Mutating a minibinder against a bacterial rhodanese domain-containing protein

Target sequence: MKSFIDLLDEANAEIKTITVKELELIINQPGVTIIDVQSKDVISKSGMIPNAIHANRGFLEFYADQRENNPFRIKEIDSSKKIIIYCGAGGQGALATKTLQDMGFSDVSNLQGGSEAWIKAGNKLV

Starting binder, 87 residues: SSRAAREVDAVERRYSDNEASEIMMGLLAPLLVQVARLEDAGDTAGLQRFKDANREDFEALKEFFGRRKDRSELARNFYEWLKRLLQ

A model of the two together, with the target as the first chain:
């Protein structure tokens, strides 16, 4: 039986992670998609990282599936893009990043420390 | 016998548009999965039987998302998908 700690350790051993400073450098570049996987209730109160789109963790696989004629698909979640996933503190984001990697996305990274780290670095949510 | 049809009435009375849409997406997902599996298998007779057995659910979902298609891109996508499926 695996705990959520085991799953986090496995994910973090396999995924790419970027820092807030790295995100600051690329946040406005074309070809970058930033995904907030938190609940709608959370983001309605806190806001999101600039340019982020919302795709809650619970349906992420449906939103991300590249199959033709997928009515769940969010068009910005595209296998040709650099994809940055974040949550509040980084744990859910790591699991979500692992999921998209396993689905075949080649350029997916988790934001280390999530939106909390973004704010602590002096940035704002919108 | 229709789970989605029963849920639409209760959900629209009790929940906000966002909450109701998430509930209805949860009901649509397993139906979509089975349709995709039948299509991938090339099982046209099986797909028709599945559509017939679940027609009330598909119609109720189509009407639910149809009422929301002008204010939600996802609702529009679901409505159009259901419309094509039921043609």
């Amino acid at each position: 039986m695996k705990s959520f700690i085991d799953l986090l350790d496995e994910a973090n051993a396999e995924i790419k992670t970027i820092t807030v400073k790295e995100l600051e450098l690329i946040i406005n570049q074309p070809g970058v998609t930033i995904i907030d996987v938190q609940s709608k209730d959370v983001i309605s109160k806190s806001g999101m990282i600039p340019n982020a789109i919302h795709a809650n963790r619970g349906f992420l696989e449906f939103y991300a599936d590249q199959r033709e004629n997928n009515p769940f698909r969010i068009k910005e979640i595209d296998s040709s893009k650099k994809i940055i996933i974040y949550c509040g503190a980084g744990g859910q984001g790591a699991l979500a990043t692992k999921t998209l990697q396993d689905m075949g996305f080649s350029d997916v990274s988790n934001l280390q420390g999530g939106s909390e780290a973004w704010i602590k670095a002096g940035n704002k949510l919108v | 016998s229709s789970r989605a049809a029963r849920e639409v009435d209760a959900v629209e009375r009790r929940y906000s548009d966002n909450e109701a849409s998430e509930i209805m997406m949860g009901l649509l997902a397993p139906l979509l999965v089975q349709v995709a599996r039948l299509e991938d298998a090339g099982d046209t007779a099986g797909l028709q039987r599945f559509k017939d057995a679940n027609r009330e659910d598909f119609e109720a979902l189509k009407e639910f998302f149809g009422r929301r298609k002008d204010r939600s891109e996802l609702a529009r996508n679901f409505y159009e998908w259901l419309k094509r499926l039921l043609q």

The site combined a hydrophobic patch on the target (F59, F62, Y63, P71 and F72) with polar residues such as K40, R67, N69 and K75. Much of it lay in loops, and the binder met it with its second and fourth helices. No binding measurements enter this account, and every structure and effect is a prediction. Each mutant was made from the best design so far and compared with it, and all mutations are in the binder.

The first mutant combined N18S, E22N, A29V and F78D. N18 had rested against target K40, A29 against F62, and F78 against P71 and F72, while E22 had no stable partner. The result was a large predicted loss, with no reliable placement on the target. Putting a short, negative aspartate against two nonpolar rings may have been costly, but the four mutations could not be separated.

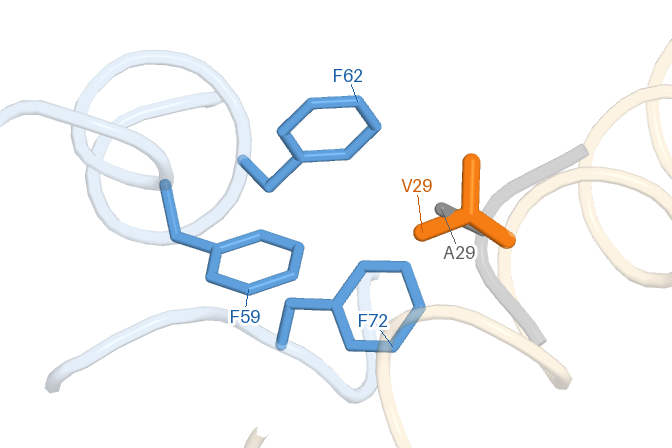
A29V near target F59, F62 and F72, with the old side chain gray, the new one orange and target residues blue. These views use one predicted model apiece and draw its polar contacts as dashes; only those that persist from model to model count as bonds in the text.

Next came A29G, A36Q, E56D and F78P. A29 and F78 had lain on the hydrophobic patch, A36 had grazed target R67, and E56 had made no lasting contact. This mutant ranked far worse, and its binding position was uncertain. Glycine and proline both tend to destabilize helices, so the two contact helices may have suffered.

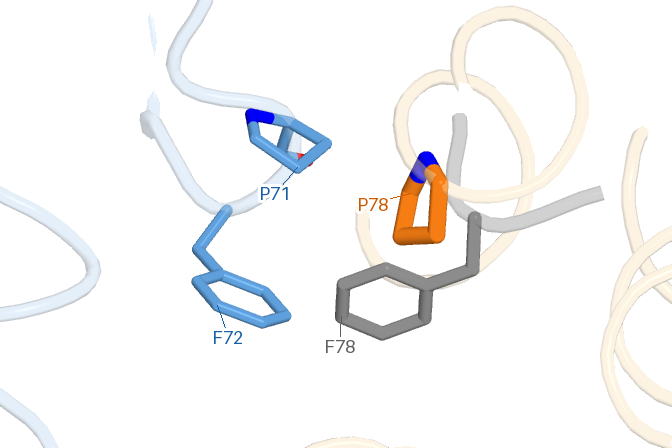
F78P beside target P71 and F72.

G26S, V33L, F78L and R84K were tried together. G26 had brushed target F59, V33 had touched F62, F78 had covered P71 and F72, and R84 had hydrogen-bonded to N69. The set was predicted to impair binding severely. Although these substitutions looked chemically mild, no dependable complex emerged to show which one mattered.

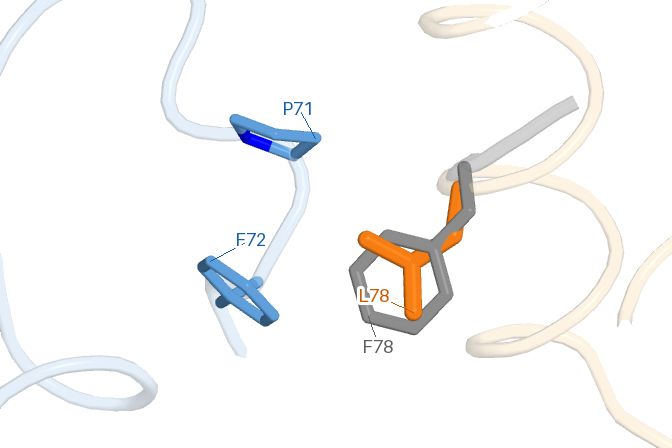
F78L with target P71 and F72.

Another mutant carried G26F, V33I, N77M and W81R. G26 had sat at the edge of target F59 and V33 on F62, while N77 and W81 had both leaned on P71. It was far inferior by the score and had no trustworthy docked position. Changing two neighbors of P71 at once could have disturbed the fit around that loop.

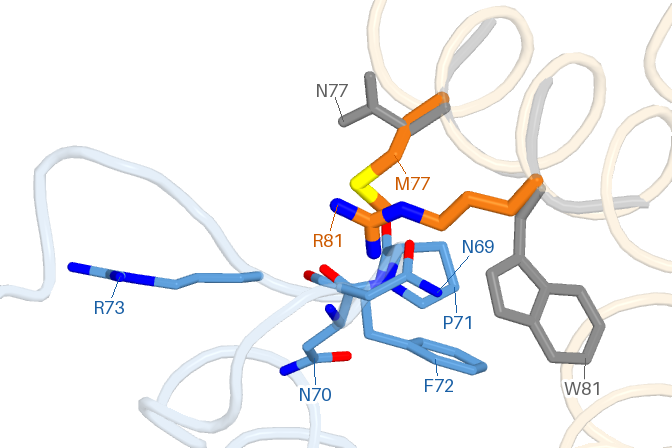
W81R and N77M, laid onto the earlier design's pose, near target N69, P71 and F72.

N77M was then made alone, replacing the asparagine that touched target P71. It ranked far worse, again without a credible pose. This mutation was therefore enough to spoil the prediction, though that did not clear its three earlier companions. The longer, nonpolar methionine may have fitted poorly beside the loop, but there were no contacts to check.

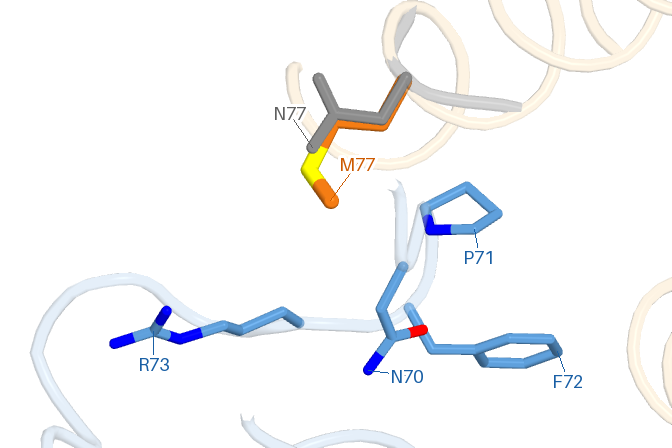
N77M, laid onto the earlier design's pose, by target N70, P71, F72 and R73.

M25V, D40W, E73W and N77Y followed. M25 had spanned target F59, Y63 and F72, and N77 had touched P71, while binder D40 and E73 had formed salt bridges with target R67 and K75, respectively. A large predicted loss resulted, and the binder could not be placed with confidence. Removing both salt bridges, shortening residue 25 and enlarging residue 77 were all plausible causes.

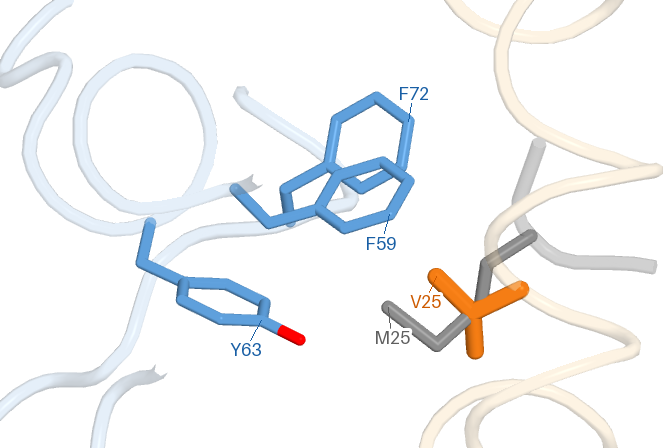
M25V facing target F59, Y63 and F72.

W81V exchanged the tryptophan lying against target P71 for a small branched residue. This was predicted to impair binding. Valine still reached P71, but binder A29 and V33 lost target F62, while A29 picked up F59 and binder L74 picked up Y63. The broad indole ring, a good partner for proline, probably helped to seat the whole binder. The starting design remained the best design so far.

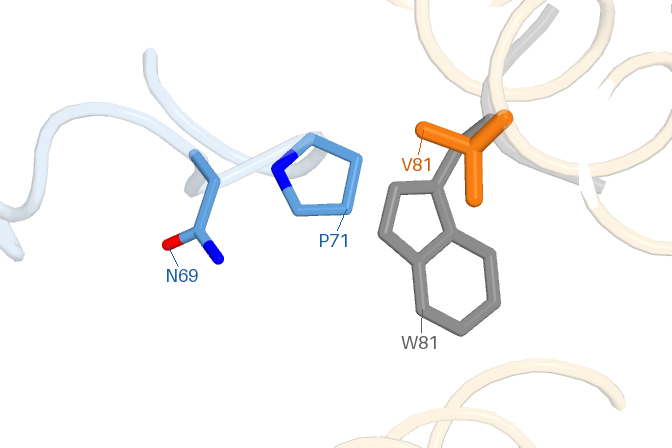
W81V next to target N69 and P71.

L74Q put a polar amide in place of the leucine that had touched target F72. The mutant ranked better and became the best design so far. Q74 only skimmed Y63, and binder N77 lost its contact with P71, so the contacts did not explain the gain. Perhaps this position was exposed enough to prefer a polar side chain.

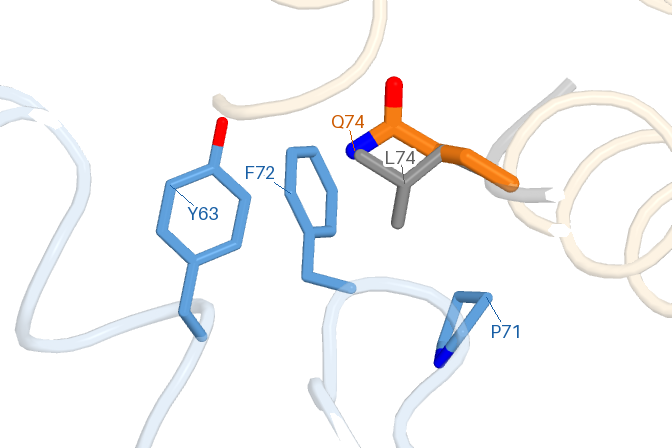
L74Q among target Y63, P71 and F72.

With Q74 in place, L32Q made the same exchange at a leucine resting on target P71 and F72. The outcome was a predicted loss. Glutamine kept both contacts and binder A29 gained F59, so lost contacts were not the problem. More likely, an amide was a poorer partner for these nonpolar rings than leucine had been.

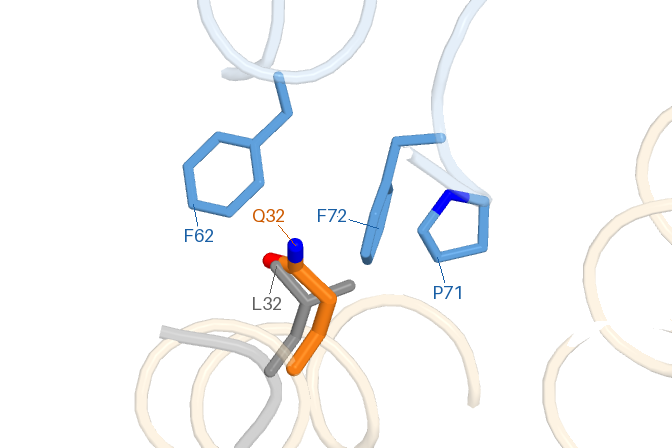
L32Q against target P71, F72 and F62.

N18V altered an asparagine that by then only brushed target K40. The ranking was essentially unchanged. Valine made firmer contact with K40, and binder E22 formed a salt bridge to it. Such peripheral contacts, probably exposed to water, seemed to be worth little, and the mutation was not kept.

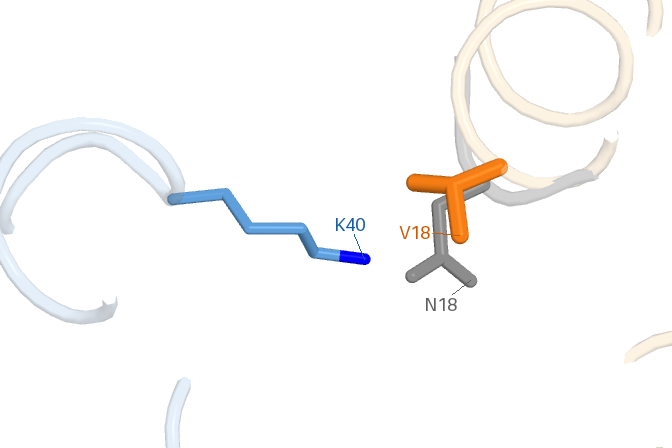
N18V beside target K40.

A36W placed the largest side chain where alanine had only just reached target R67. It was predicted to improve binding greatly and became the best design so far. W36 lay against R67 and N70, binder E39 gained a salt bridge to R67, and binder N77 regained P71. The tryptophan probably filled space that alanine had left empty, and aromatic rings pair well with the flat, charged end of arginine.

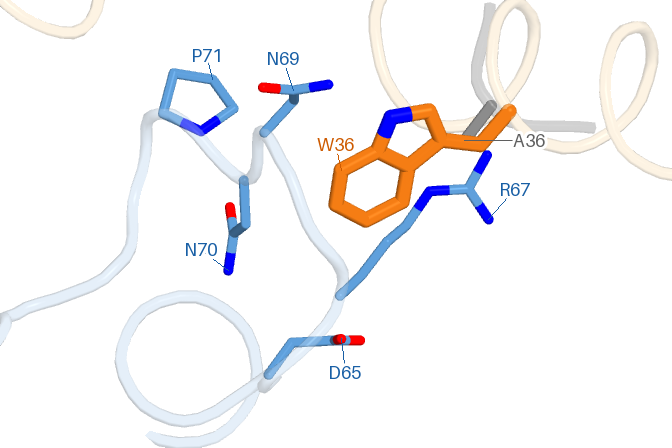
A36W near target D65, R67, N69, N70 and P71.

V33I added one carbon to the valine touching target F62. It made no appreciable difference to the ranking. Isoleucine held the same contact, suggesting that either branched hydrophobic residue would serve, and V33 stayed.

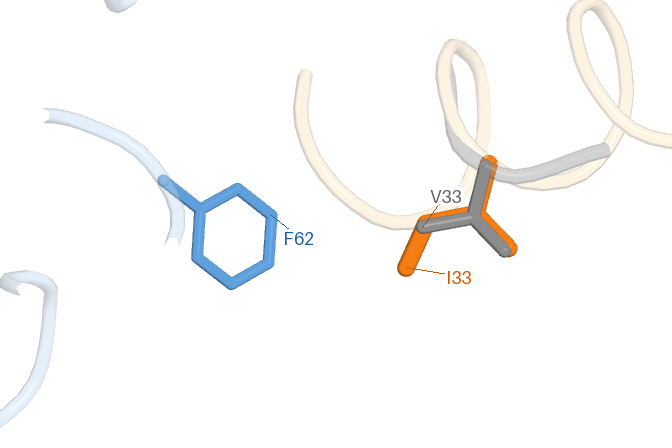
V33I against target F62.

Q74I replaced the glutamine that skimmed target Y63. This mutant was inferior by the score. Isoleucine found no steady partner, and binder M25 lost F59. Both leucine and isoleucine had now ranked below glutamine, consistent with a polar preference here, although the effect may have been indirect.

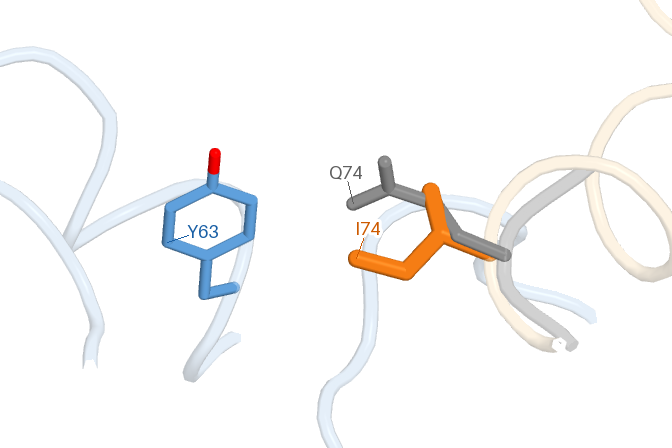
Q74I near target Y63.

R3F, M25Q, L28F and F78R came as a group. R3, in a binder loop, and L28 had lacked stable target contacts, M25 had covered target F59, Y63 and F72, and F78 had met P71 and F72. Together they gave a predicted gain, and all four were carried forward.

Q25 kept the methionine's partners and added a hydrogen bond to Y63, F28 reached P71 and F72, and R78 still lay on both, presumably using its long hydrocarbon stem. F3 stayed out of contact. Binder A29 gained F59, and L32 and W36 gained F62, while the E39 salt bridge and the N77 contact disappeared. The new hydrogen bond and fuller coverage of the patch were plausible benefits, but no single mutation could be credited.

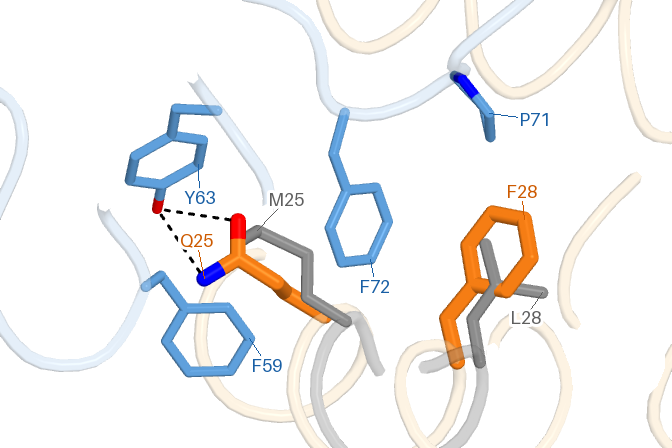
M25Q and L28F with target F59, Y63, P71 and F72.

The next mutant combined L32F, D40Q, E73D and W81R. L32 had touched target F62, P71 and F72, and binder D40 and E73 had paired with target R67 and K75. W81 had lain on N69 and P71 and hydrogen-bonded to the N69 backbone. The combination ranked far worse.

F32 and W36 both lost F62, Q40 touched R67 without a salt bridge, and R81 retained only P71. D73 kept its salt bridge, and binder Q74 gained a hydrogen bond to the backbone of target F72. Several weakened contacts probably added up, though their shares were unknown.

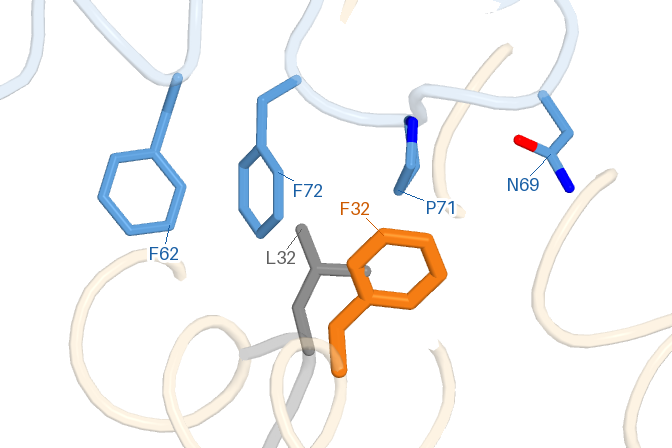
L32F near target F62, N69, P71 and F72.

R84I removed the arginine that hydrogen-bonded to target N69. Predicted binding stayed about level. Isoleucine made no lasting contact, so that hydrogen bond apparently contributed little. The best design so far kept R84.

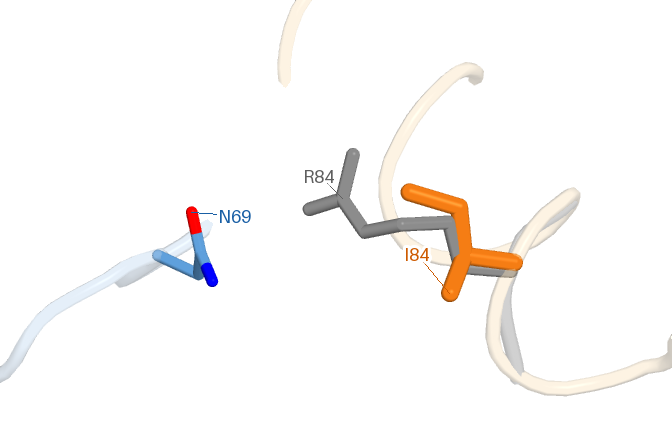
R84I by target N69.

R78V shortened the side chain lying across target P71 and F72. The change was predicted to impair binding. Valine touched both residues, but binder Q25 no longer nestled against Y63, and W36 lost F62. A short, branched residue may have supported the surrounding interface less well, and valine is also less favorable in a helix than arginine.

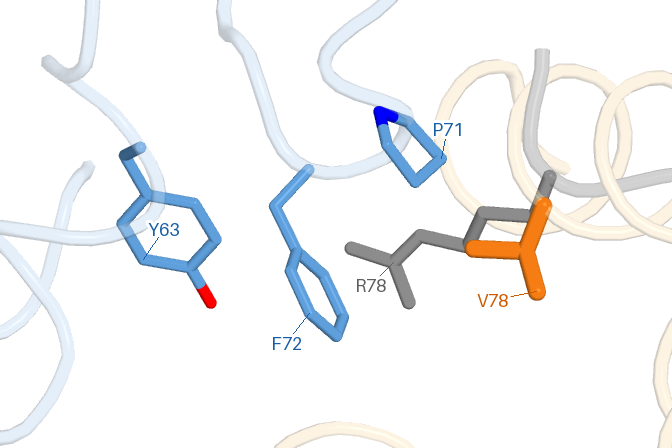
R78V with target Y63, P71 and F72.

A29L enlarged the alanine that sat among target F59, F62 and F72. It ranked worse. Leucine kept all three partners and binder E39 regained its salt bridge to R67, but Q25 lost its close fit against Y63, and both L32 and V33 lost F62. The extra bulk probably held the helix away from the patch.

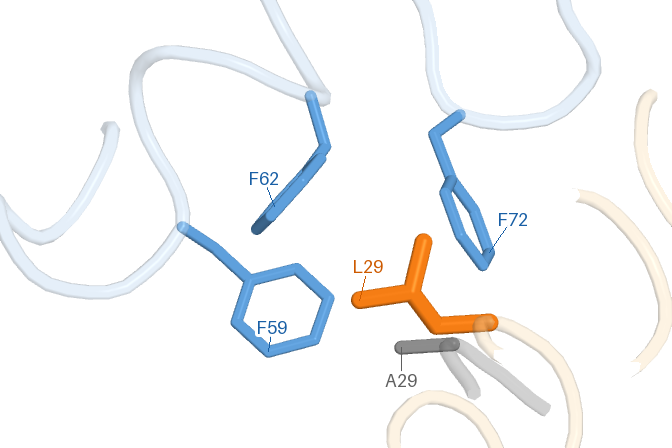
A29L among target F59, F62 and F72.

The best design overall carried R3F, M25Q, L28F, A36W, L74Q and F78R. It ranked far better than the start, and its interface was predicted with confidence.

Final sequence: SSFAAREVDAVERRYSDNEASEIMQGLFAPLLVQVWRLEDAGDTAGLQRFKDANREDFEALKEFFGRRKDRSEQARNRYEWLKRLLQ

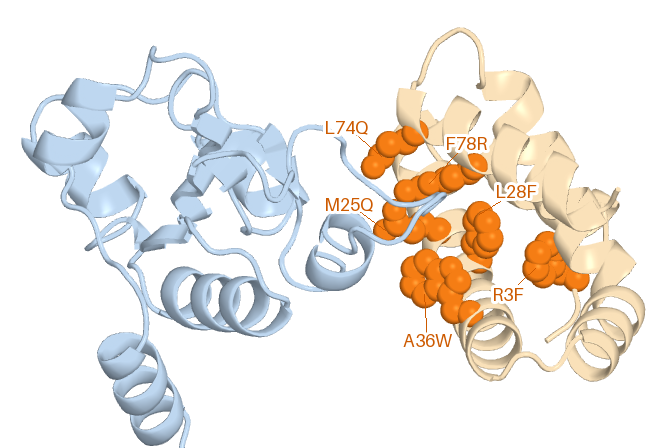
The final complex, with the target pale blue, the binder pale orange and side chains that differ from the start as orange spheres.

The predictions favored close coverage of target F59, F62, Y63, P71 and F72, with side chains sized to their positions. On the binder's second helix, that meant a small alanine at 29, leucine at 32, and valine or isoleucine at 33. Tryptophan at 36, against target R67 and N70, gave the largest predicted gain from a single mutation. Q25 and F28 extended the interactions with the patch, though they were only tested within a group.

On the fourth helix, the predictions preferred tryptophan at 81 against target P71, arginine over valine at 78, glutamine over leucine or isoleucine at 74, and asparagine at 77. Binder D40 and E73 complemented target R67 and K75, but neither was tested alone, and positions 18 and 84 mattered little in the substitutions tried. The changes to avoid, by these predictions, were leucine's bulk at 29, glutamine at 32, methionine at 77, and shrinking 78 or 81 to valine.